# Antibody Fv mutations against an S-type pyocin domain

The target is a bacterial S-type pyocin domain-containing protein: MLSSPYGETNAKGKYSGRDYNSDKAGGPIQDLDWKTATIDREGVDKVKLHTGRFGESAENVVMIDRLEKILKGELQPTDTDKRFYTHEIRELERYRAVGVLDGVSPDDDGVTWNNTHTATLEDYKLSSDRSLLYTPEALKAGDE

Starting Fv: VH: QVQLVESGPGRVKPSQTLSLTCTVSGDKSGLKMVQYNWIRQPAGKELEWIGRITDSESTKYNPSLKSRVTISVDRSKNEFSLTLNSVTAADTAVYFCGRFEIVYHRDYWGQGTLVTVSS VL: AIQMTQSPSTLSASVGDRVTITCRASQDILNLLAWYQQKPGKAPKLLIYDVDMLQSGVPTRFSGSGSGTEFTLTISSLQPDDFASYYCQQRFDGITFGRGTKVEIK

Here is the predicted structure of the unmutated complex.
Amino acid sequence: MLSSPYGETNAKGKYSGRDYNSDKAGGPIQDLDWKTATIDREGVDKVKLHTGRFGESAENVVMIDRLEKILKGELQPTDTDKRFYTHEIRELERYRAVGVLDGVSPDDDGVTWNNTHTATLEDYKLSSDRSLLYTPEALKAGDE
Amino acid sequence: QVQLVESGPGRVKPSQTLSLTCTVSGDKSGLKMVQYNWIRQPAGKELEWIGRITDSESTKYNPSLKSRVTISVDRSKNEFSLTLNSVTAADTAVYFCGRFEIVYHRDYWGQGTLVTVSS
Amino acid sequence: AIQMTQSPSTLSASVGDRVTITCRASQDILNLLAWYQQKPGKAPKLLIYDVDMLQSGVPTRFSGSGSGTEFTLTISSLQPDDFASYYCQQRFDGITFGRGTKVEIK
Repeated sequence: MLSSPYGETNAKGKYSGRDYNSDKAGGPIQDLDWKTATIDREGVDKVKLHTGRFGESAENVVMIDRLEKILKGELQPTDTDKRFYTHEIRELERYRAVGVLDGVSPDDDGVTWNNTHTATLEDYKLSSDRSLLYTPEALKAGDE
Repeated sequence: QVQLVESGPGRVKPSQTLSLTCTVSGDKSGLKMVQYNWIRQPAGKELEWIGRITDSESTKYNPSLKSRVTISVDRSKNEFSLTLNSVTAADTAVYFCGRFEIVYHRDYWGQGTLVTVSS
Repeated sequence: AIQMTQSPSTLSASVGDRVTITCRASQDILNLLAWYQQKPGKAPKLLIYDVDMLQSGVPTRFSGSGSGTEFTLTISSLQPDDFASYYCQQRFDGITFGRGTKVEIK
């Protein structure tokens, strides 16, 4: 167990390279596939619920706008949209599993986020490259 | 766009208390996982972290300064502050405030303010 | 406290040169290592976080590598805008900066 700004860690993500605490990640790593995602109203509402707990970010506003357009048939989903969608929903499931109430952001300097985020990347065998979860436009919006 | 501005006296007498305020403007994000830092740099020397405070008022301080430092936040004014007691000439530096994001890794720094400790 | 040993302290280089700056931590910092650029009279600017993650808007000629206790910042082809001081920073336990590397025109 090693100390970090994200609290105690006991594992390193094989695909993400991130250090985290596997005992506080909301369960074991699973073998999930983002390619099979079907984007629907229930899932987009879960994405909004989970991203909203962190406050409004320009990146997430752009990605959520894309998801809304996909629901209306105004935009075709890309691989990035599917990865973002499944990631946020799976991370919400892990938050619930560690006992965090919906909409709550724990006051723990990112401990819960780091553990659940890292495990979620590992569930889908993703690196920590932000371009896997965000379009170039979303990333640019975050910079402004 | 997020902007940080340090304010406070430019000169403090030895043994007195240095007080600085950082005003945060343009933060439309509402992000929760950010840390508000104070960093200083004496002329021609390395950067020295002083400490940080979170929105929940959780603090962490540089052990070498901890006995003299207090960092606080006033959310109603979008400000956070530094108090450094019992200053000496060694505390003369440019003082920066910083807003560091945990998730999105954006750092916002003030321009810095020179504080001179002299009689 | 974690010490960050940065070398060289000063580096003379020409435009187009490959520049390498090293940083060693006194203990394992679990890849919680950042690189900053600072120009005179300005606040530091974050270039790289988590060893090798390039900050948005930073040119791709900047790259980072390393793990555990030894880390490297590389500028693949030095540009006029890159003459500055560079600092490594650990975020494992509090924050500690390296002493800096001044990259000067040859």

In the starting model, the heavy chain covers the target's F54–N60 stretch, W113 and the acidic D107 and D109. The light chain meets target S3–P5, D19 and D143. Numbering runs sequentially along each chain, not by an antibody scheme. All structures and effects here come from computation, and none has been confirmed by experiment.

## Heavy-chain S56→G

S56→G is predicted to strengthen binding. The CDR-H2 serine hydrogen-bonds to target D107, which glycine only grazes. However, heavy-chain T54 now bonds to D107 and Q35 to target D109, suggesting that other polar groups can serve this acidic loop. The mutant becomes the current lead.

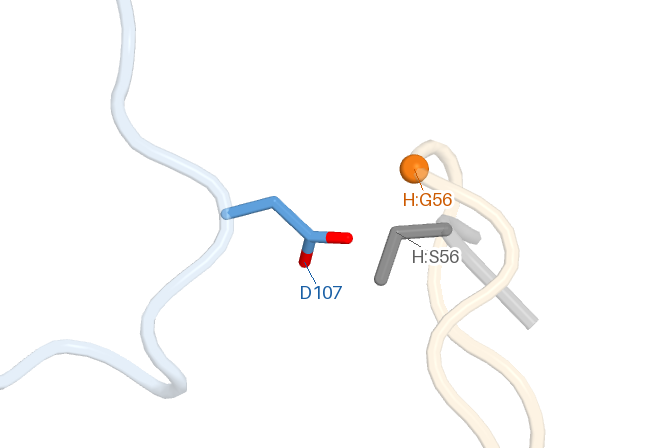
Heavy-chain S56→G near target D107, with the old side chain gray, the new one orange and target residues blue. Each close-up shows one of several predicted models, with close polar atoms joined by dashes; the text goes by what most predictions agree on, which may be fewer bonds.

## Light-chain M53→L

The calculation is indifferent to M53→L. In CDR-L2, leucine rests against target S128, which methionine hardly reaches. Neither this nor small heavy-chain gains at target W113 and R130 makes a clear difference, so methionine stays.

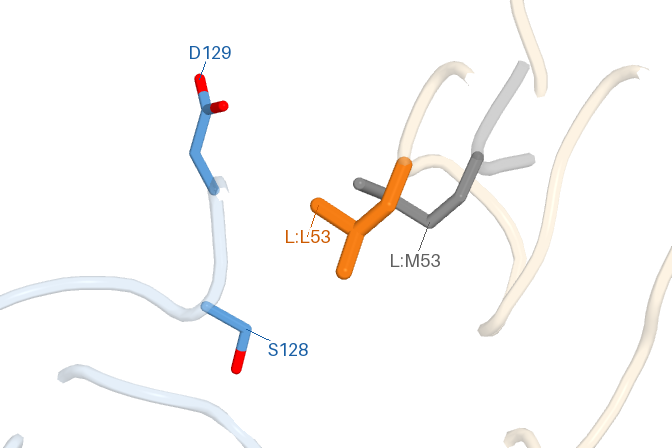
Light-chain M53→L with target S128 and D129.

## Light-chain L32→F

L32→F is computed to be strongly favorable. The CDR-L1 leucine contacts target P5, while phenylalanine reaches Y6 as well. The broad ring probably covers this proline and aromatic surface more fully. Heavy-chain M33 also gains contact with target G110, and the mutation is carried forward.

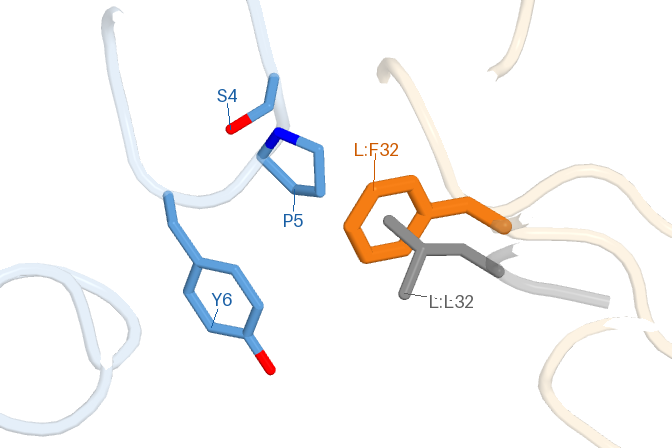
Light-chain L32→F with target S4, P5 and Y6.

## Heavy-chain G56→S/Y104→D/H105→Y and light-chain F92→Y

This combination is predicted to weaken binding greatly and is dropped. In CDR-H3, Y104 hydrogen-bonds to target S57 and N60. Aspartate trades those bonds for a salt bridge to target R130, but lies near the like-charged E59. Heavy-chain K32 also loses its hold on target F54.

Heavy-chain S56 regains target D107, Y105 skims Y6 and R18, and light-chain Y92 bonds to the target's S3 backbone. The aspartate is a plausible cause of the loss, but is not tested alone.

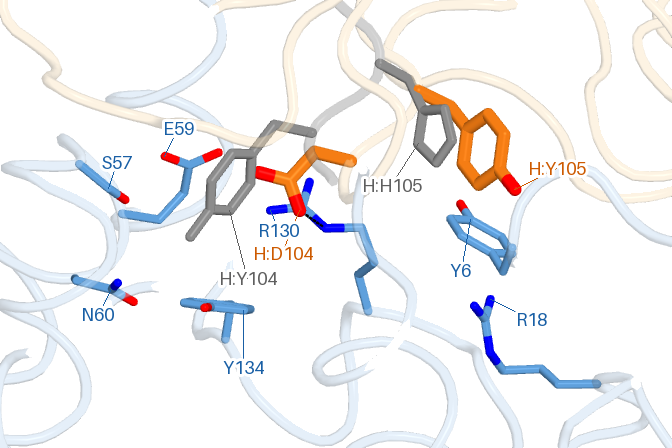
Heavy-chain Y104→D/H105→Y with target Y6, R18, S57, E59, N60, R130 and Y134.

## Heavy-chain V103→M/H105→Y

The calculation favors V103→M/H105→Y, which becomes the current lead. At this CDR-H3 position, valine touches target W113, whereas the longer, flexible methionine spans both W113 and F54. Neither residue at heavy-chain 105 makes a stable contact. Better coverage of the aromatic pair is a likely explanation, though the two mutations are not separated.

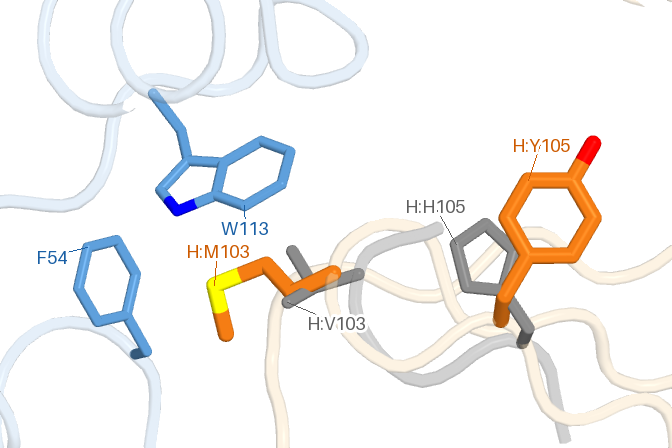
Heavy-chain V103→M/H105→Y with target F54 and W113.

## Heavy-chain L31→S/G56→S/E101→G and light-chain M53→D

Together, these mutations are computed to be favorable and are kept. Their own contacts explain little. Heavy-chain S31 lies against target S57 as leucine does, S56 and G101 have no lasting contact, and light-chain D53 just brushes target R18.

The Fv repositions, however. Heavy-chain R52 and S58 engage target D107 as T54 lets go, and K32 reaches target G55, while M33 leaves W113. No single mutation can take the credit.

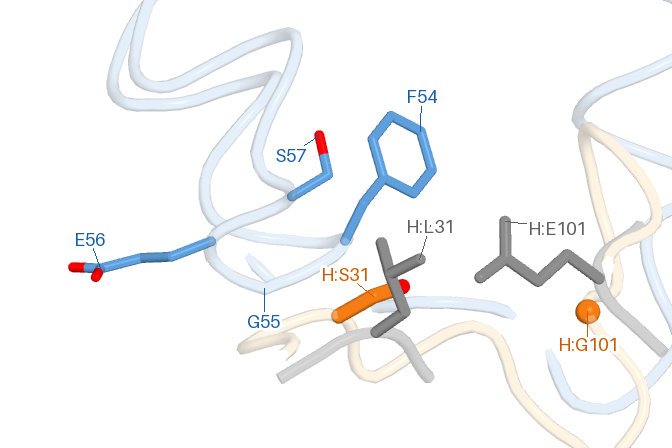
Heavy-chain L31→S/E101→G with target F54, G55, E56 and S57.

## Heavy-chain M33→Y

M33→Y is disfavored by the calculation, so methionine stays. The CDR-H1 tyrosine keeps contact with target F54, adds S105, D109 and G110, and bonds to the P106 backbone. But the Fv moves, breaking the heavy-chain G30 backbone bond to target E56 and the Q35 bond to D109. The bulkier ring seems to gain contacts at its neighbors' expense.

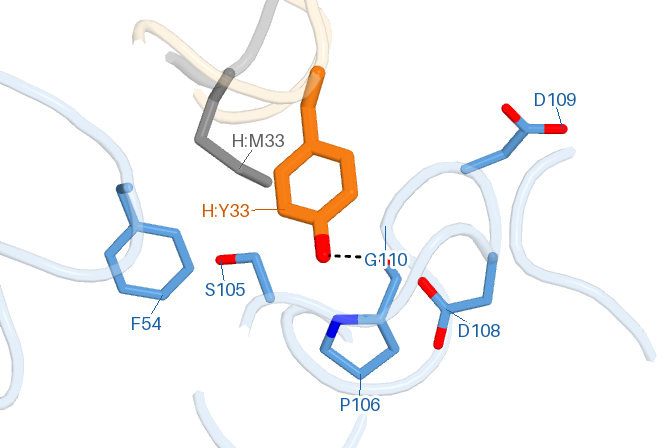
Heavy-chain M33→Y with target F54, S105, P106, D108, D109 and G110.

## Heavy-chain M103→F

A large loss of binding is predicted for M103→F, and it is not kept. Like methionine, phenylalanine touches target F54 and W113. Yet the binding orientation changes: heavy-chain G30 loses target E56, and K32 no longer lies against F54 and G55. A rigid ring may be unable to fit here without displacing CDR-H1.

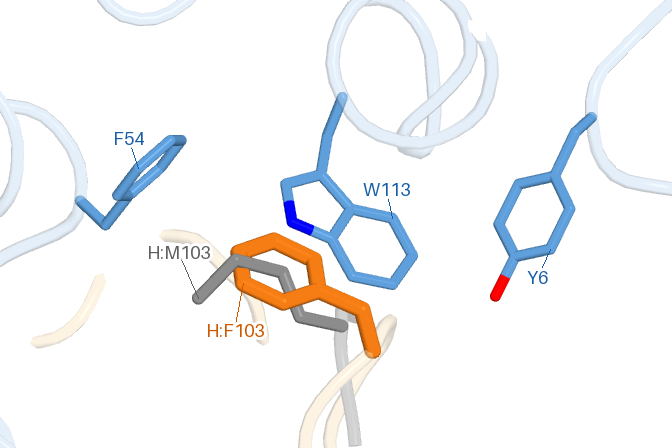
Heavy-chain M103→F with target Y6, F54 and W113.

## Heavy-chain D55→S/M103→P/Y104→F and light-chain D53→N

This mutant is computed to be highly unfavorable, leaving the current lead in place. Heavy-chain P103 retains target W113 but misses F54, and F104 abandons W113 and R130 for P5. Heavy-chain 55 makes no stable contact either way, and light-chain N53 loses a faint one with target R18. The Fv shifts and CDR-H1's backbone bonds break. The CDR-H3 mutations are the likeliest, though unproven, cause.

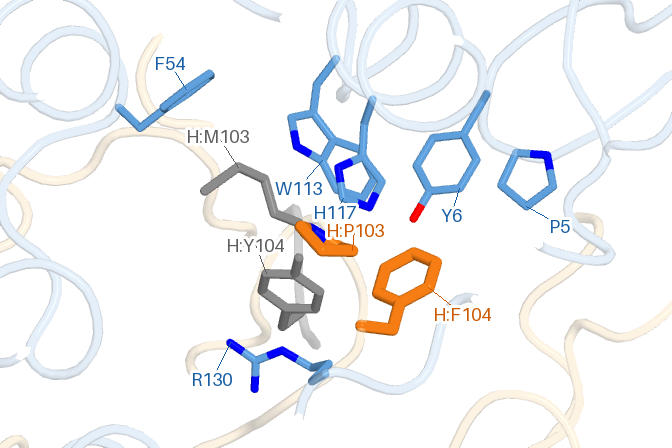
Heavy-chain M103→P/Y104→F with target P5, Y6, F54, W113, H117 and R130.

## Heavy-chain M33→K

The calculation strongly disfavors M33→K, which is discarded. Lysine bonds to the target's P106 backbone but gives up methionine's contact with F54. As the Fv moves, heavy-chain G30, K32 and Q35 lose their hydrogen bonds. Despite the acidic loop nearby, this position appears to suit a flexible, nonpolar side chain.

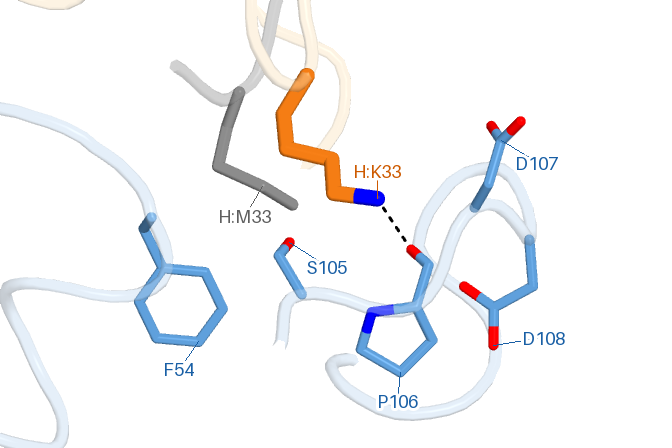
Heavy-chain M33→K with target F54, S105, P106, D107 and D108.

## Heavy-chain I102→L

I102→L is predicted to weaken binding sharply, so isoleucine remains. Both residues sit against target D109, and the leucine mutant adds a backbone bond to target Y6. Still, the Fv reorients and loses CDR-H1's backbone bonds to target F54 and E56. Local contacts do not explain this; isoleucine's β-branch may help shape CDR-H3.

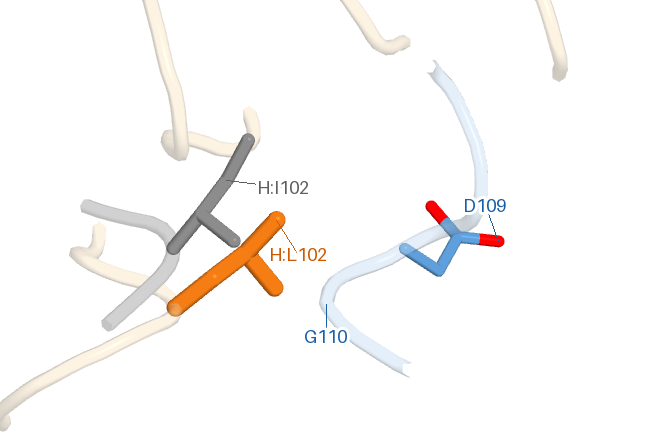
Heavy-chain I102→L with target D109 and G110.

## Heavy-chain G30→Y and light-chain L30→P/D53→E/F92→I

This set is strongly disfavored by the calculation and is not adopted. Heavy-chain Y30 preserves the backbone bond to target E56, and light-chain E53 gains a bond to target S128. Light-chain L30 covers target N10, D19 and Y20, but proline meets L2 instead, while I92 leaves target V111 for S3 and S4.

Light-chain D28 and N31 also lose contacts with target N10 and D19. Disruption of CDR-L1 probably contributes, though no mutation is isolated.

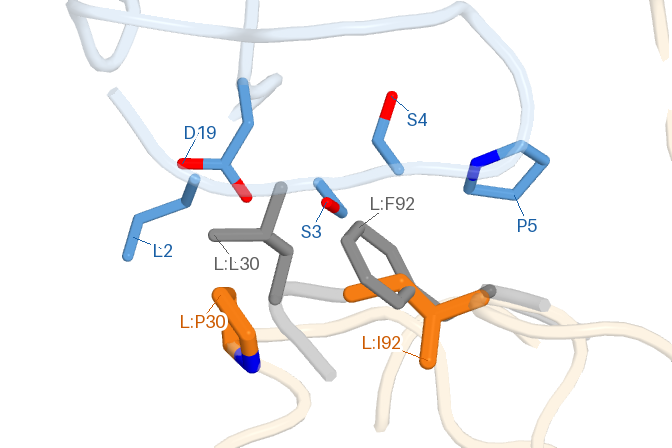
Light-chain L30→P/F92→I with target L2, S3, S4, P5 and D19, the old binder superimposed on the new pose.

## Heavy-chain Y104→E and light-chain F32→Y

The pair is computed to be unfavorable, and the current lead stands. Heavy-chain E104 forms a salt bridge with target R130 but loses W113 and approaches E59, a charge conflict also seen with aspartate. Light-chain F32, by now nestled against target G110, V111 and N114, moves to S4 and P5 as tyrosine. The shifted Fv also loses heavy-chain R52 and S58 bonds to target D107. Either mutation could be responsible.

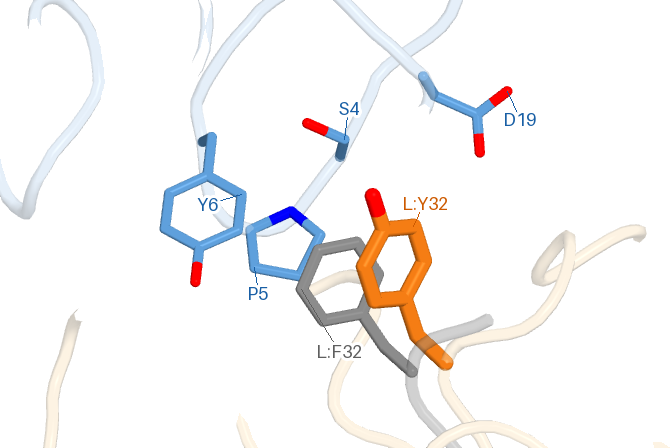
Light-chain F32→Y with target S4, P5, Y6 and D19, the old binder superimposed on the new pose.

## Light-chain F92→L

Predicted binding is essentially unchanged by F92→L. In CDR-L3, phenylalanine rests on target V111 and leucine scarcely reaches it, suggesting that this contact contributes little. Phenylalanine is retained.

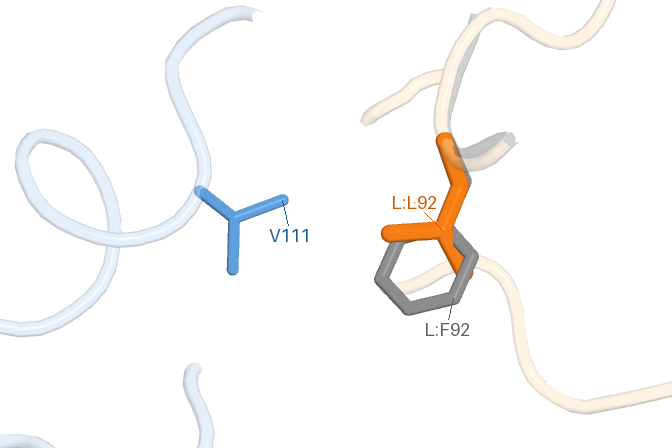
Light-chain F92→L with target V111.

## Resulting design

The best design carries heavy-chain L31→S/E101→G/V103→M/H105→Y and light-chain L32→F/M53→D, with heavy-chain 56 back to serine. Its interface is modelled with confidence, and it is predicted to bind far more strongly than the starting Fv.

Sequence: VH: QVQLVESGPGRVKPSQTLSLTCTVSGDKSGSKMVQYNWIRQPAGKELEWIGRITDSESTKYNPSLKSRVTISVDRSKNEFSLTLNSVTAADTAVYFCGRFGIMYYRDYWGQGTLVTVSS VL: AIQMTQSPSTLSASVGDRVTITCRASQDILNFLAWYQQKPGKAPKLLIYDVDDLQSGVPTRFSGSGSGTEFTLTISSLQPDDFASYYCQQRFDGITFGRGTKVEIK

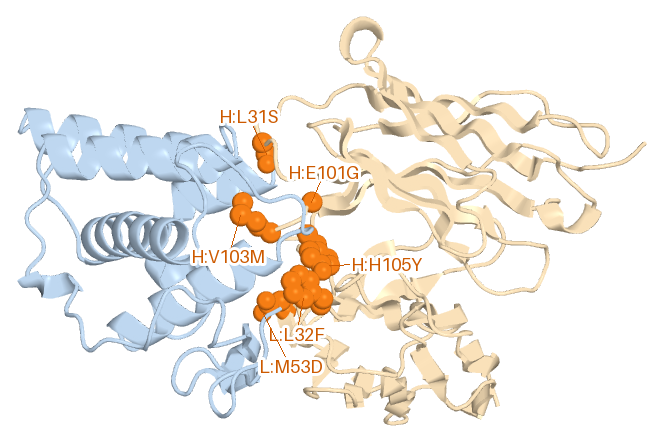
The final complex, with the target pale blue, the binder pale orange and side chains that differ from the start as orange spheres.

## What the target wants

The predictions favor flexible, nonpolar side chains at target F54 and W113, supplied by heavy-chain M33 and M103, with isoleucine at 102 and Y104 reaching W113 and R130. They also favor preserving the heavy-chain G30 and K32 backbone bonds to target E56 and F54, one or both of which break in every disfavored single mutant.

In the best model, basic and polar groups meet the target's acids: heavy-chain Q35, R52, S58 and K60 at D107 and D109, and R106 at E59 and D143. Light-chain 32 favors phenylalanine, which lies against target G110, V111 and N114, while light-chain D28, L30 and N31 hold the target's N10 and R18–Y20 strands. Light-chain 92 tolerates leucine.

The calculations argue against tyrosine or lysine at heavy-chain 33, leucine at 102 and phenylalanine at 103. Acids at heavy-chain 104 and proline at heavy-chain 103 or light-chain 30 also look risky, though they appear only in combinations. Extra local contacts are not favored when they come at the cost of the surrounding interface.